The target is an Hpt domain-containing protein from Cryobacterium, possibly a single domain of it.

Target sequence: MTREEGAHLEQAALRDLDEQLGGDSVPQQRFVGDFVALWGVRTERLERALDHAHLHDADVVLLSIRSTSRMLGAVRLEAEAALMHRAVLRGDVSVARAHLPRLCSLGTEACRDLKAHFSL

Starting nanobody, numbered sequentially along the chain: QVKLQQSGGGLVQPGGSLRLSCAASESFSYGYSMGWYRQAPGNQRELVATIIDDGSTSYADSVKGRFTISRDNAKNTVYLQMNNLEPGDTAVYYCNLIIVTFSDGALDYWGQGTQVTVSS

The predicted pose of the binder on its target:
């Protein structure tokens, strides 16, 4: 399957999310705002889980990152989280850890792009 | 609240087979991870097999090729087919379900546990 290269936010996904929320910008802005506000807490929880090999906690956090990134069109972030998630699910902590710096960088960029797109 | 009802398990000779079931009381649209953990006396609970919302499956190295996880969507039930069982597979097996919500909520459910004993 070929992944599309481009901006960190896929506009079709953002339009789909807007339509799913009935075109009311308040629920969409809240969803985006929560993603941005919680990014730091999620990455801290993820890092702690990987440091202690708490694979269940890592599963929880990565599933959250994958699902919300997909809904927001953060395609590169979703892709990196998916690689980490598969490593966690097979018990490969060291491989999952190796992806953490890139995941954090992509998440920071996604948060920046979302703030700009929604004038947050 | 989602309830997880486990069934299956029991005593089996080495080389034998068992099938575990875990039925969820509700269906899920997206953002879930469902799987099996096991815990032998004196050990930490360890991940055995996982199936996630995109159909991907993952297995611990110790069970690859012997165990198969599958889902029956019509019954909201996950199965663990365990073949060629070894004494080292003796443990209590727990079903786990993680469901992601829109915000930072992740709902985490566990089954009651099912004893599997492989006699030497």
């Amino acid at each position: 399957m070929t992944r599309e290269e481009g901006a960190h936010l896929e506009q079709a996904a953002l339009r789909d999310l807007d339509e799913q929320l009935g075109g009311d910008s308040v629920p969409q802005q809240r969803f985006v705002g929560d993603f941005v506000a919680l990014w730091g807490v999620r990455t801290e929880r993820l890092e702690r889980a990987l440091d202690h090999a708490h694979l269940h906690d890592a599963d929880v956090v990565l599933l959250s990152i994958r699902s919300t990134s997909r809904m927001l069109g953060a395609v590169r972030l979703e892709a990196e989280a998916a690689l980490m998630h598969r490593a966690v699910l097979r018990g490969d902590v060291s491989v999952a850890r190796a992806h953490l710096p890139r995941l954090c960088s992509l998440g920071t960029e996604a948060c920046r792009d979302l703030k700009a797109h929604f004038s947050l | 609240q989602v309830k997880l009802q486990q069934s299956g398990g029991g005593l089996v000779q080495p080389g034998g087979s068992l099938r575990l079931s875990c039925a969820a009381s509700e269906s899920f649209s997206y953002g879930y991870s469902m799987g099996w953990y096991r815990q032998a006396p004196g050990n930490q609970r360890e991940l055995v097999a996982t199936i996630i919302d995109d159909g991907s499956t993952s297995y611990a190295d110790s069970v690859k090729g012997r165990f198969t996880i599958s889902r029956d969507n019509a019954k909201n039930t996950v199965y663990l087919q365990m073949n060629n069982l070894e004494p080292g597979d003796t443990a209590v097996y727990y079903c786990n379900l993680i469901i992601v919500t829109f915000s930072d909520g992740a709902l985490d459910y566990w089954g009651q546990g099912t004893q599997v004993t492989v006699s030497s």

All structures and outcomes here are computed rather than measured, and real binding may differ from these predictions.

The first trial puts arginine in place of Ile52 in the binder's CDR2, and the predicted effect on binding is unfavorable. The isoleucine lies at the edge of contact with the target's Arg66, His85 and Leu89. With arginine there, the complex can no longer be placed reliably, so its contacts cannot be read. A long, positive side chain may be unwelcome so near the target's own arginine.

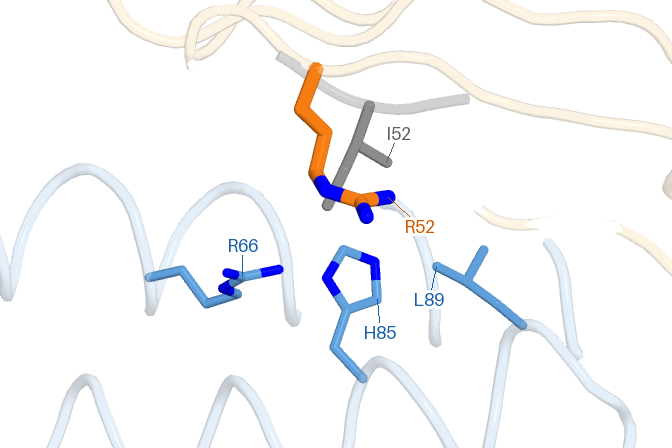
Arginine in place of Ile52 near the target's Arg66, His85 and Leu89, with the old side chain gray, the new one orange and target residues blue. Throughout, dashed lines are the polar contacts of just the one model drawn; some don't hold up in repeat predictions, and the text doesn't count them.

After the introduction of threonine in place of Asn96, at the base of CDR3, the predicted affinity is about the same. The asparagine only grazes the target's His56, whereas threonine rests against it. The binder's Tyr37 moves its hydrogen bond from the side chain of that histidine to its backbone, and the binder's Leu47 meets the target's Leu55. These adjustments bring no clear net gain, and the mutation is not kept.

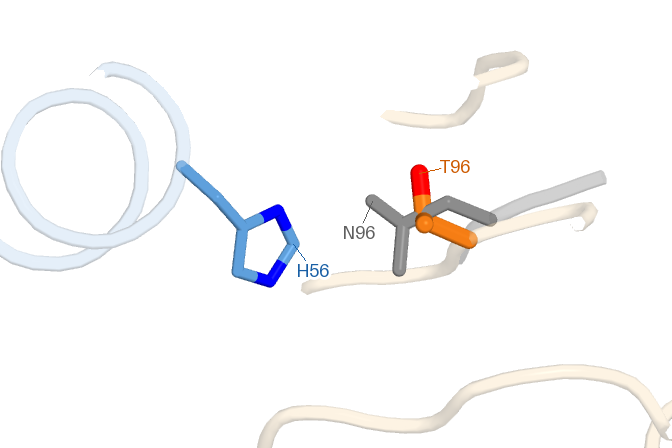
Threonine in place of Asn96, beside the target's His56.

If the binder carries asparagine in place of Tyr59 in CDR2, predicted binding stays roughly where it was. Neither side chain makes a lasting contact with the target, which probably explains why losing the aromatic ring matters so little. The starting sequence remains the best design so far.

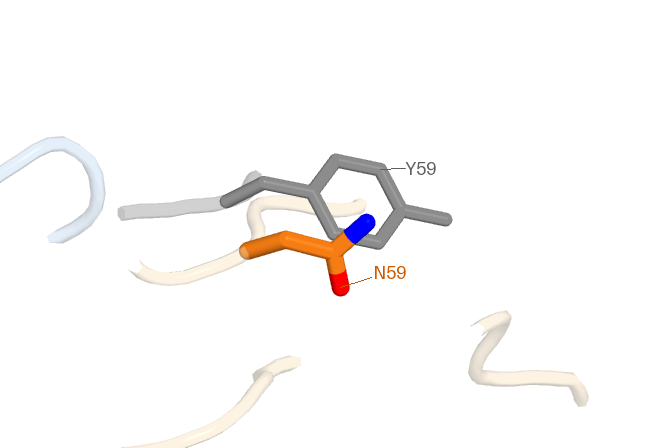
Asparagine in place of Tyr59, with no target residue close enough to be drawn.

For tyrosine in place of Ser58, also in CDR2, the predicted effect is favorable. Serine touches the target's Leu89, while tyrosine lies against both Leu89 and Arg86. An aromatic ring suits such a surface, since it can cover a leucine and run alongside the long side chain of an arginine. The added packing appears to outweigh the loss of a hydrogen bond between the binder's Ser33 and the target's Asp59. This becomes the best design so far.

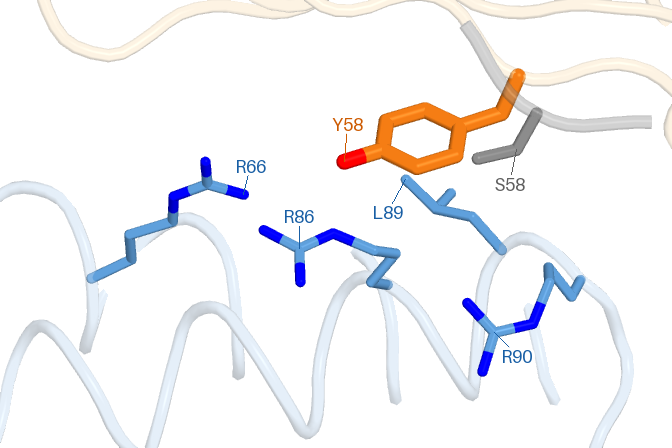
Tyrosine in place of Ser58, with the target's Arg66, Arg86, Leu89 and Arg90.

The next trial combines arginine in place of Tyr58 with two CDR3 mutations, tyrosine in place of Ile98 and asparagine in place of Asp108. After these, the predicted affinity is far lower. Arg58 forms a salt bridge with the target's Asp59 and still touches Leu89, but leaves Arg86. Tyr98 meets the target's His56, Val60 and Leu63 as isoleucine did, while Asn108 loses the aspartate's hydrogen bond and packing with His56.

The whole binder shifts, and its Asp53 and Asp104 pair with the target's Arg66 and Arg42, respectively. Meanwhile its Tyr37 stops packing against the target's His56, and its Leu47 and Thr50 come away from Leu89. The new salt bridges seem a poor exchange for that close fit, although no single mutation can be blamed. All are discarded.

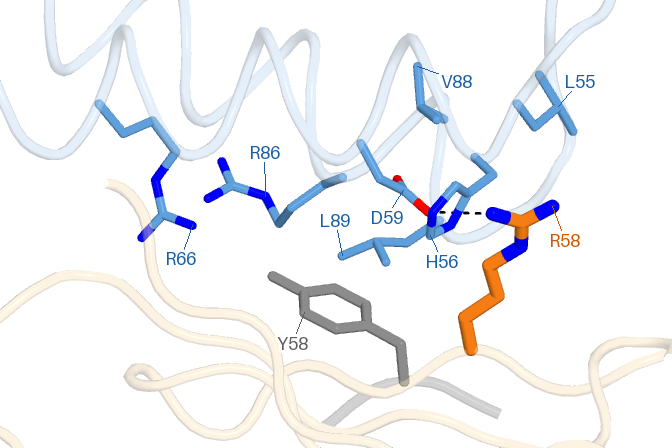
Arginine in place of Tyr58, with target residues including Asp59, Arg86 and Leu89.

If phenylalanine is introduced alone in place of Ile98, predicted binding drops sharply. The isoleucine sits against the target's His56, Val60 and Leu63, a largely nonpolar helical patch, and with phenylalanine no dependable arrangement of the complex emerges. Both aromatic replacements have now appeared in much poorer designs, which suggests that the site needs a compact aliphatic shape as well as hydrophobicity. Ile98 stays.

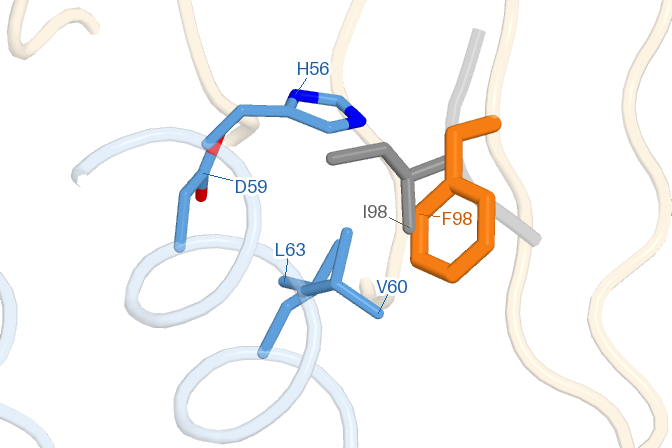
Phenylalanine in place of Ile98, with the target's His56, Asp59, Val60 and Leu63.

With alanine in place of Gly105 in CDR3, the predicted effect is essentially neutral. Glycine has only marginal contact with the target's Arg42 and Ser64, and alanine holds no steady contact at all. Elsewhere in the loop, Phe102 reaches the target's Leu17. The added methyl group seems to be tolerated without offering anything to its polar neighbors, and it is not kept.

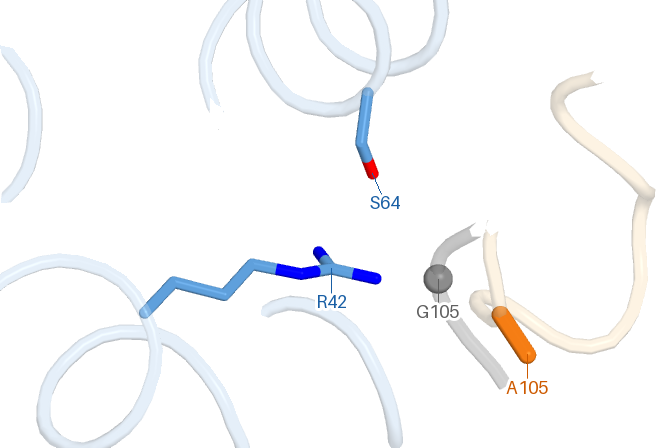
Alanine in place of Gly105, near the target's Arg42 and Ser64.

After asparagine is introduced in place of Asp108, this time alone, the predicted affinity is lower. Aspartate lies against the target's His56 and hydrogen bonds to it, whereas the similarly sized amide hardly reaches it. The binder's Ile98 also leaves His56, and its Thr50 leaves the target's Leu89. The binder's Ser33 and Ser56 gain contacts with the target's Leu63 and Arg66, respectively, but its Asp54 approaches the like charge of the target's Glu78. A loosened hold on His56 plausibly accounts for the decline, and may have contributed to the earlier combined result. Asp108 is retained.

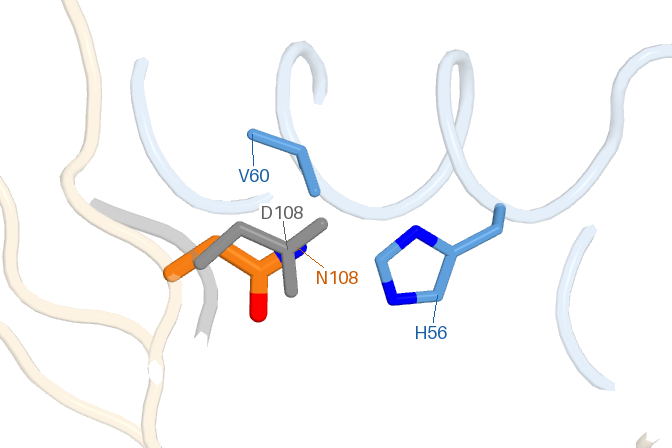
Asparagine in place of Asp108, with the target's His56 and Val60.

If the binder has lysine in place of Tyr32 in CDR1, predicted binding holds about steady. Either side chain merely brushes the target's Leu63, so the position is probably too peripheral for ring or charge to matter. The best design so far is unchanged.

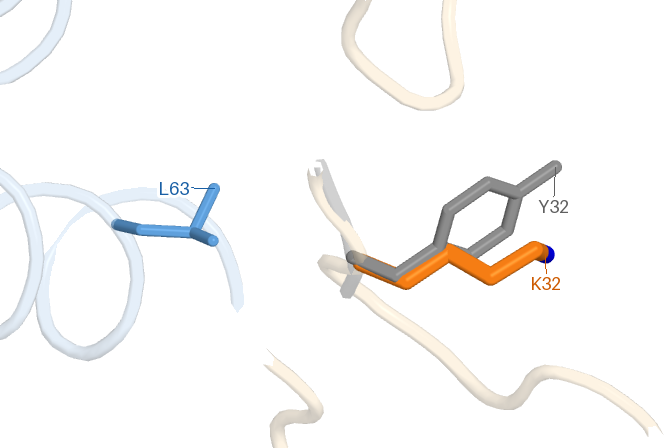
Lysine in place of Tyr32, near the target's Leu63.

For threonine in place of Asp104 in CDR3, the effect on binding is predicted to be favorable. Both residues make only glancing contact with the target's Arg42, so the site's own contacts do not explain the gain. The differences lie elsewhere, as the binder's Ile98 now rests against the target's Asp59 and its Phe102 against Leu17. Threonine may help the loop settle, though this is an inference. Thr104 joins Tyr58 in the best design so far.

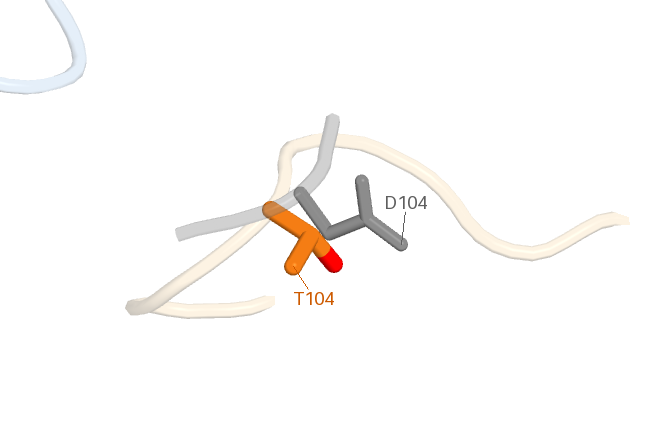
Threonine in place of Asp104, with no target residue close enough to be drawn.

After arginine is put in place of Tyr30 in CDR1, the predicted affinity is lower. The tyrosine ring lies against the target's Met71, a good match because methionine's flexible, sulfur-containing side chain associates well with aromatic faces. Arginine only skims Met71 and the target's Gln20, and the binder's Ile98 loses contact with the target's Asp59. The charged side chain appears unable to replace the ring's packing, and Tyr30 stays.

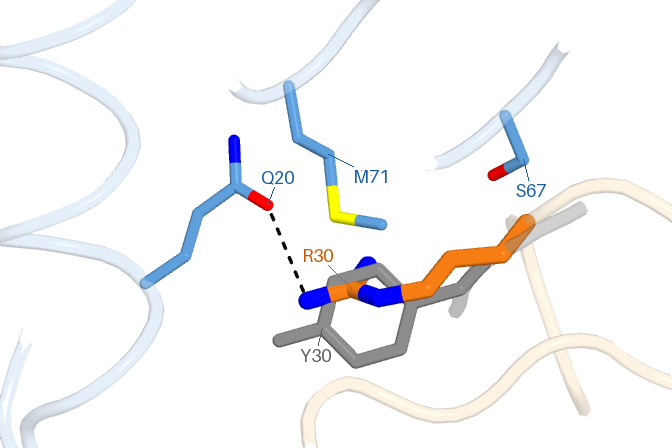
Arginine in place of Tyr30, with the target's Gln20, Ser67 and Met71.

If lysine is put in place of Ser33, also in CDR1, predicted binding falls steeply. In the best design so far, the serine lies just within reach of the target's Asp59 and Leu63. Lysine presses against Asp59 and forms a salt bridge with it, while the binder's Ile98 loses its own contact with that aspartate. The longer side chain may crowd a space that serine fits, or cost more to strip of water than the charge pair returns. It is not kept.

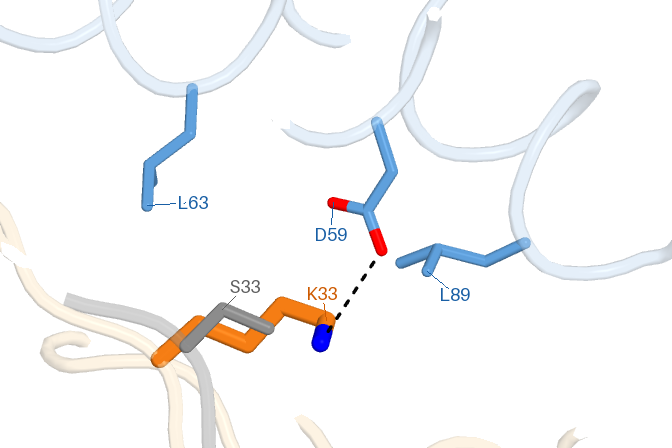
Lysine in place of Ser33, with the target's Asp59, Leu63 and Leu89.

Another trial combines glycine in place of Asp54 and tryptophan in place of Tyr58, both in CDR2, with proline in place of Phe102 in CDR3. The predicted effect is strongly unfavorable. Beforehand, Asp54 only grazes the target's Arg66, Tyr58 covers Arg86 and Leu89, and Phe102 sits among Leu17, Leu21, Phe31 and Met71. Afterward, the binder's position is too uncertain for contacts to be assigned. Proline removes a large ring from a hydrophobic patch and constrains the backbone, tryptophan adds bulk, and glycine adds flexibility. Any of these could contribute, and none is carried forward.

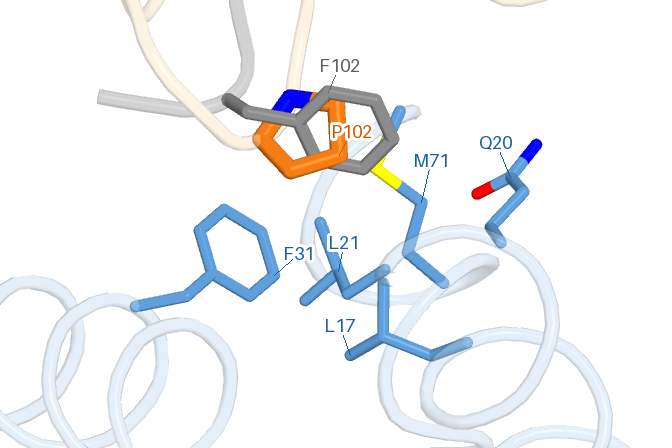
Proline in place of Phe102, with the target's Leu17, Gln20, Leu21, Phe31 and Met71.

After CDR3 receives alanine in place of Val100, aspartate in place of Gly105 and serine in place of Asp108, the predicted affinity is higher. Valine lies against the target's Leu63, Ser64 and Ser67, while alanine keeps only light contact with Leu63 and Ser67. Asp105 forms a salt bridge with the target's Arg42, which glycine scarcely reached. Ser108 preserves the hydrogen bond to the target's His56, showing that this bond needs no negative charge.

The backbone of the binder's Ala106 also gains a hydrogen bond to the target's Ser64. The binder's Tyr37 switches its hydrogen bond to the backbone of the target's His56, and its Leu47 meets Leu55. Smaller side chains may let the loop seat more closely, but the credit belongs to the mutations as a group. All enter the best design so far.

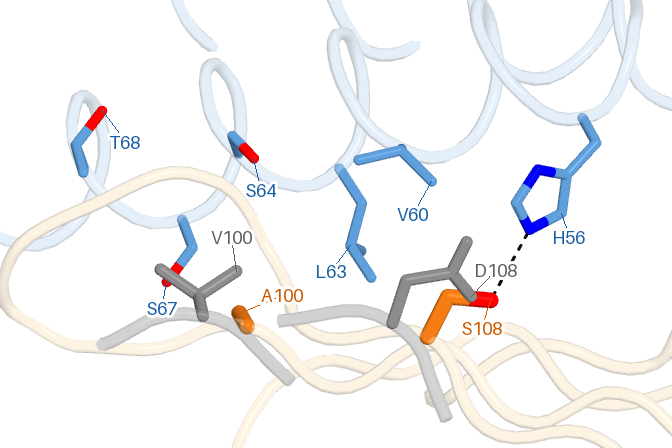
Alanine in place of Val100 and serine in place of Asp108, with target residues including His56, Leu63, Ser64 and Ser67.

If the binder carries leucine in place of Ala106 in CDR3, predicted binding goes down by a large margin. Leucine reaches the target's Val60, but the backbone hydrogen bond to Ser64 disappears and the binder shifts. Its Ser33 loses a hydrogen bond to the target's Asp59, its Leu47 leaves Leu55, and its Tyr37 returns from the backbone of His56 to the side chain. New contacts from the binder's Asp54 and Ala100 to the target's Arg66 and Ser64, respectively, do not compensate. The larger side chain probably levers the loop out of place, and Ala106 stays.

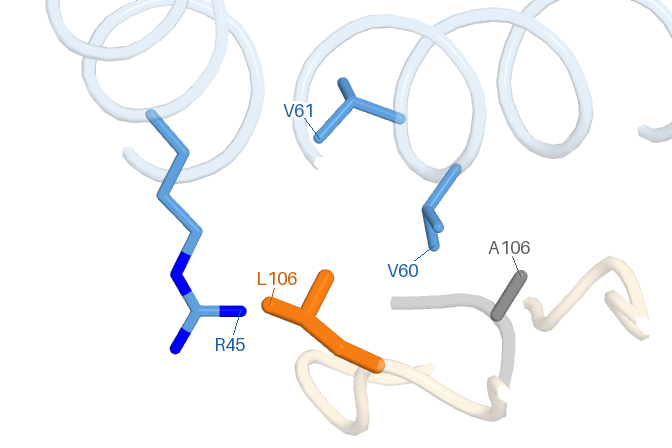
Leucine in place of Ala106, with the old binder laid onto the new pose and the target's Arg45, Val60 and Val61 drawn.

With threonine in place of Ser108, the predicted effect is strongly unfavorable. Both hydroxyl groups hydrogen bond to the target's His56, and the only contact lost is the bond from the binder's Tyr37 to that histidine's backbone. Threonine's branching methyl group may disturb a tight fit, although the contacts hardly account for so large a decline. Ser108 is retained.

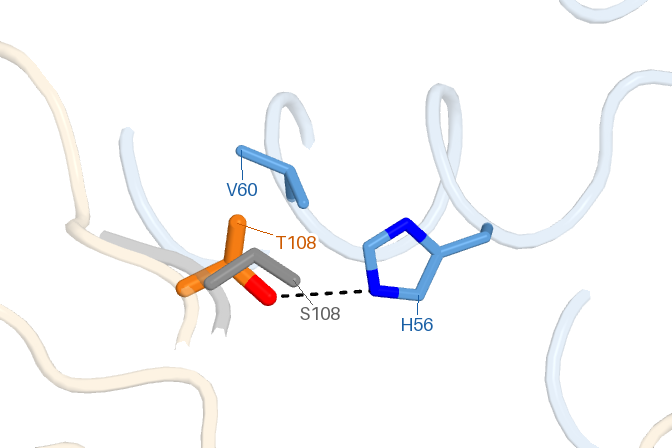
Threonine in place of Ser108, with the target's His56 and Val60.

The best design overall carries Tyr58, Ala100, Thr104, Asp105 and Ser108. It is predicted to bind far better than the starting nanobody, and its interface is modelled with confidence.

Final sequence: QVKLQQSGGGLVQPGGSLRLSCAASESFSYGYSMGWYRQAPGNQRELVATIIDDGSTYYADSVKGRFTISRDNAKNTVYLQMNNLEPGDTAVYYCNLIIATFSTDALSYWGQGTQVTVSS

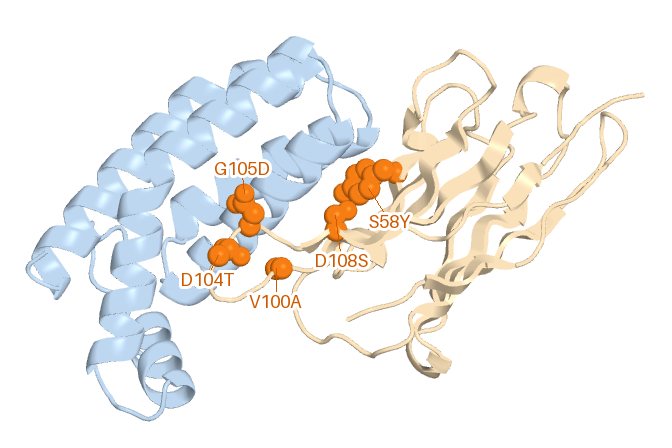
The whole final complex, with the target pale blue, the binder pale orange and the side chains that differ from the start as orange spheres.

Against this helical surface, the predictions favor a close fit around the target's His56, where the binder's Tyr37, Ile98, Ser108 and Trp110 gather. Binder position 98 suits a compact aliphatic side chain that also covers the target's Asp59, Val60 and Leu63. Position 108 suits an unbranched-at-the-base, short side chain that keeps the hydrogen bond to His56, as serine and aspartate do. Aromatic rings are favored on the flanks, with the binder's Tyr30 and Phe102 against the target's Met71, and Tyr58 against Arg86 and Leu89. The binder's Leu47 and Thr50 help to cover that same leucine.

Polar contacts complete the modelled interface. The binder's Asp53 and Asp105 pair with the target's Arg66 and Arg42, respectively, while its small Ser33 bonds to the target's Asp59 and the backbone of its Ala106 to Ser64. Threonine is preferred to aspartate at binder position 104, whereas positions 32, 59 and 96 seem tolerant of the changes tried. The predictions disfavor long, positive side chains at binder positions 30, 33 and 52, an aromatic ring at 98, added bulk at 106, and asparagine or threonine at 108. Above all, they give little reward for a new salt bridge or hydrophobic contact that disturbs the surrounding fit.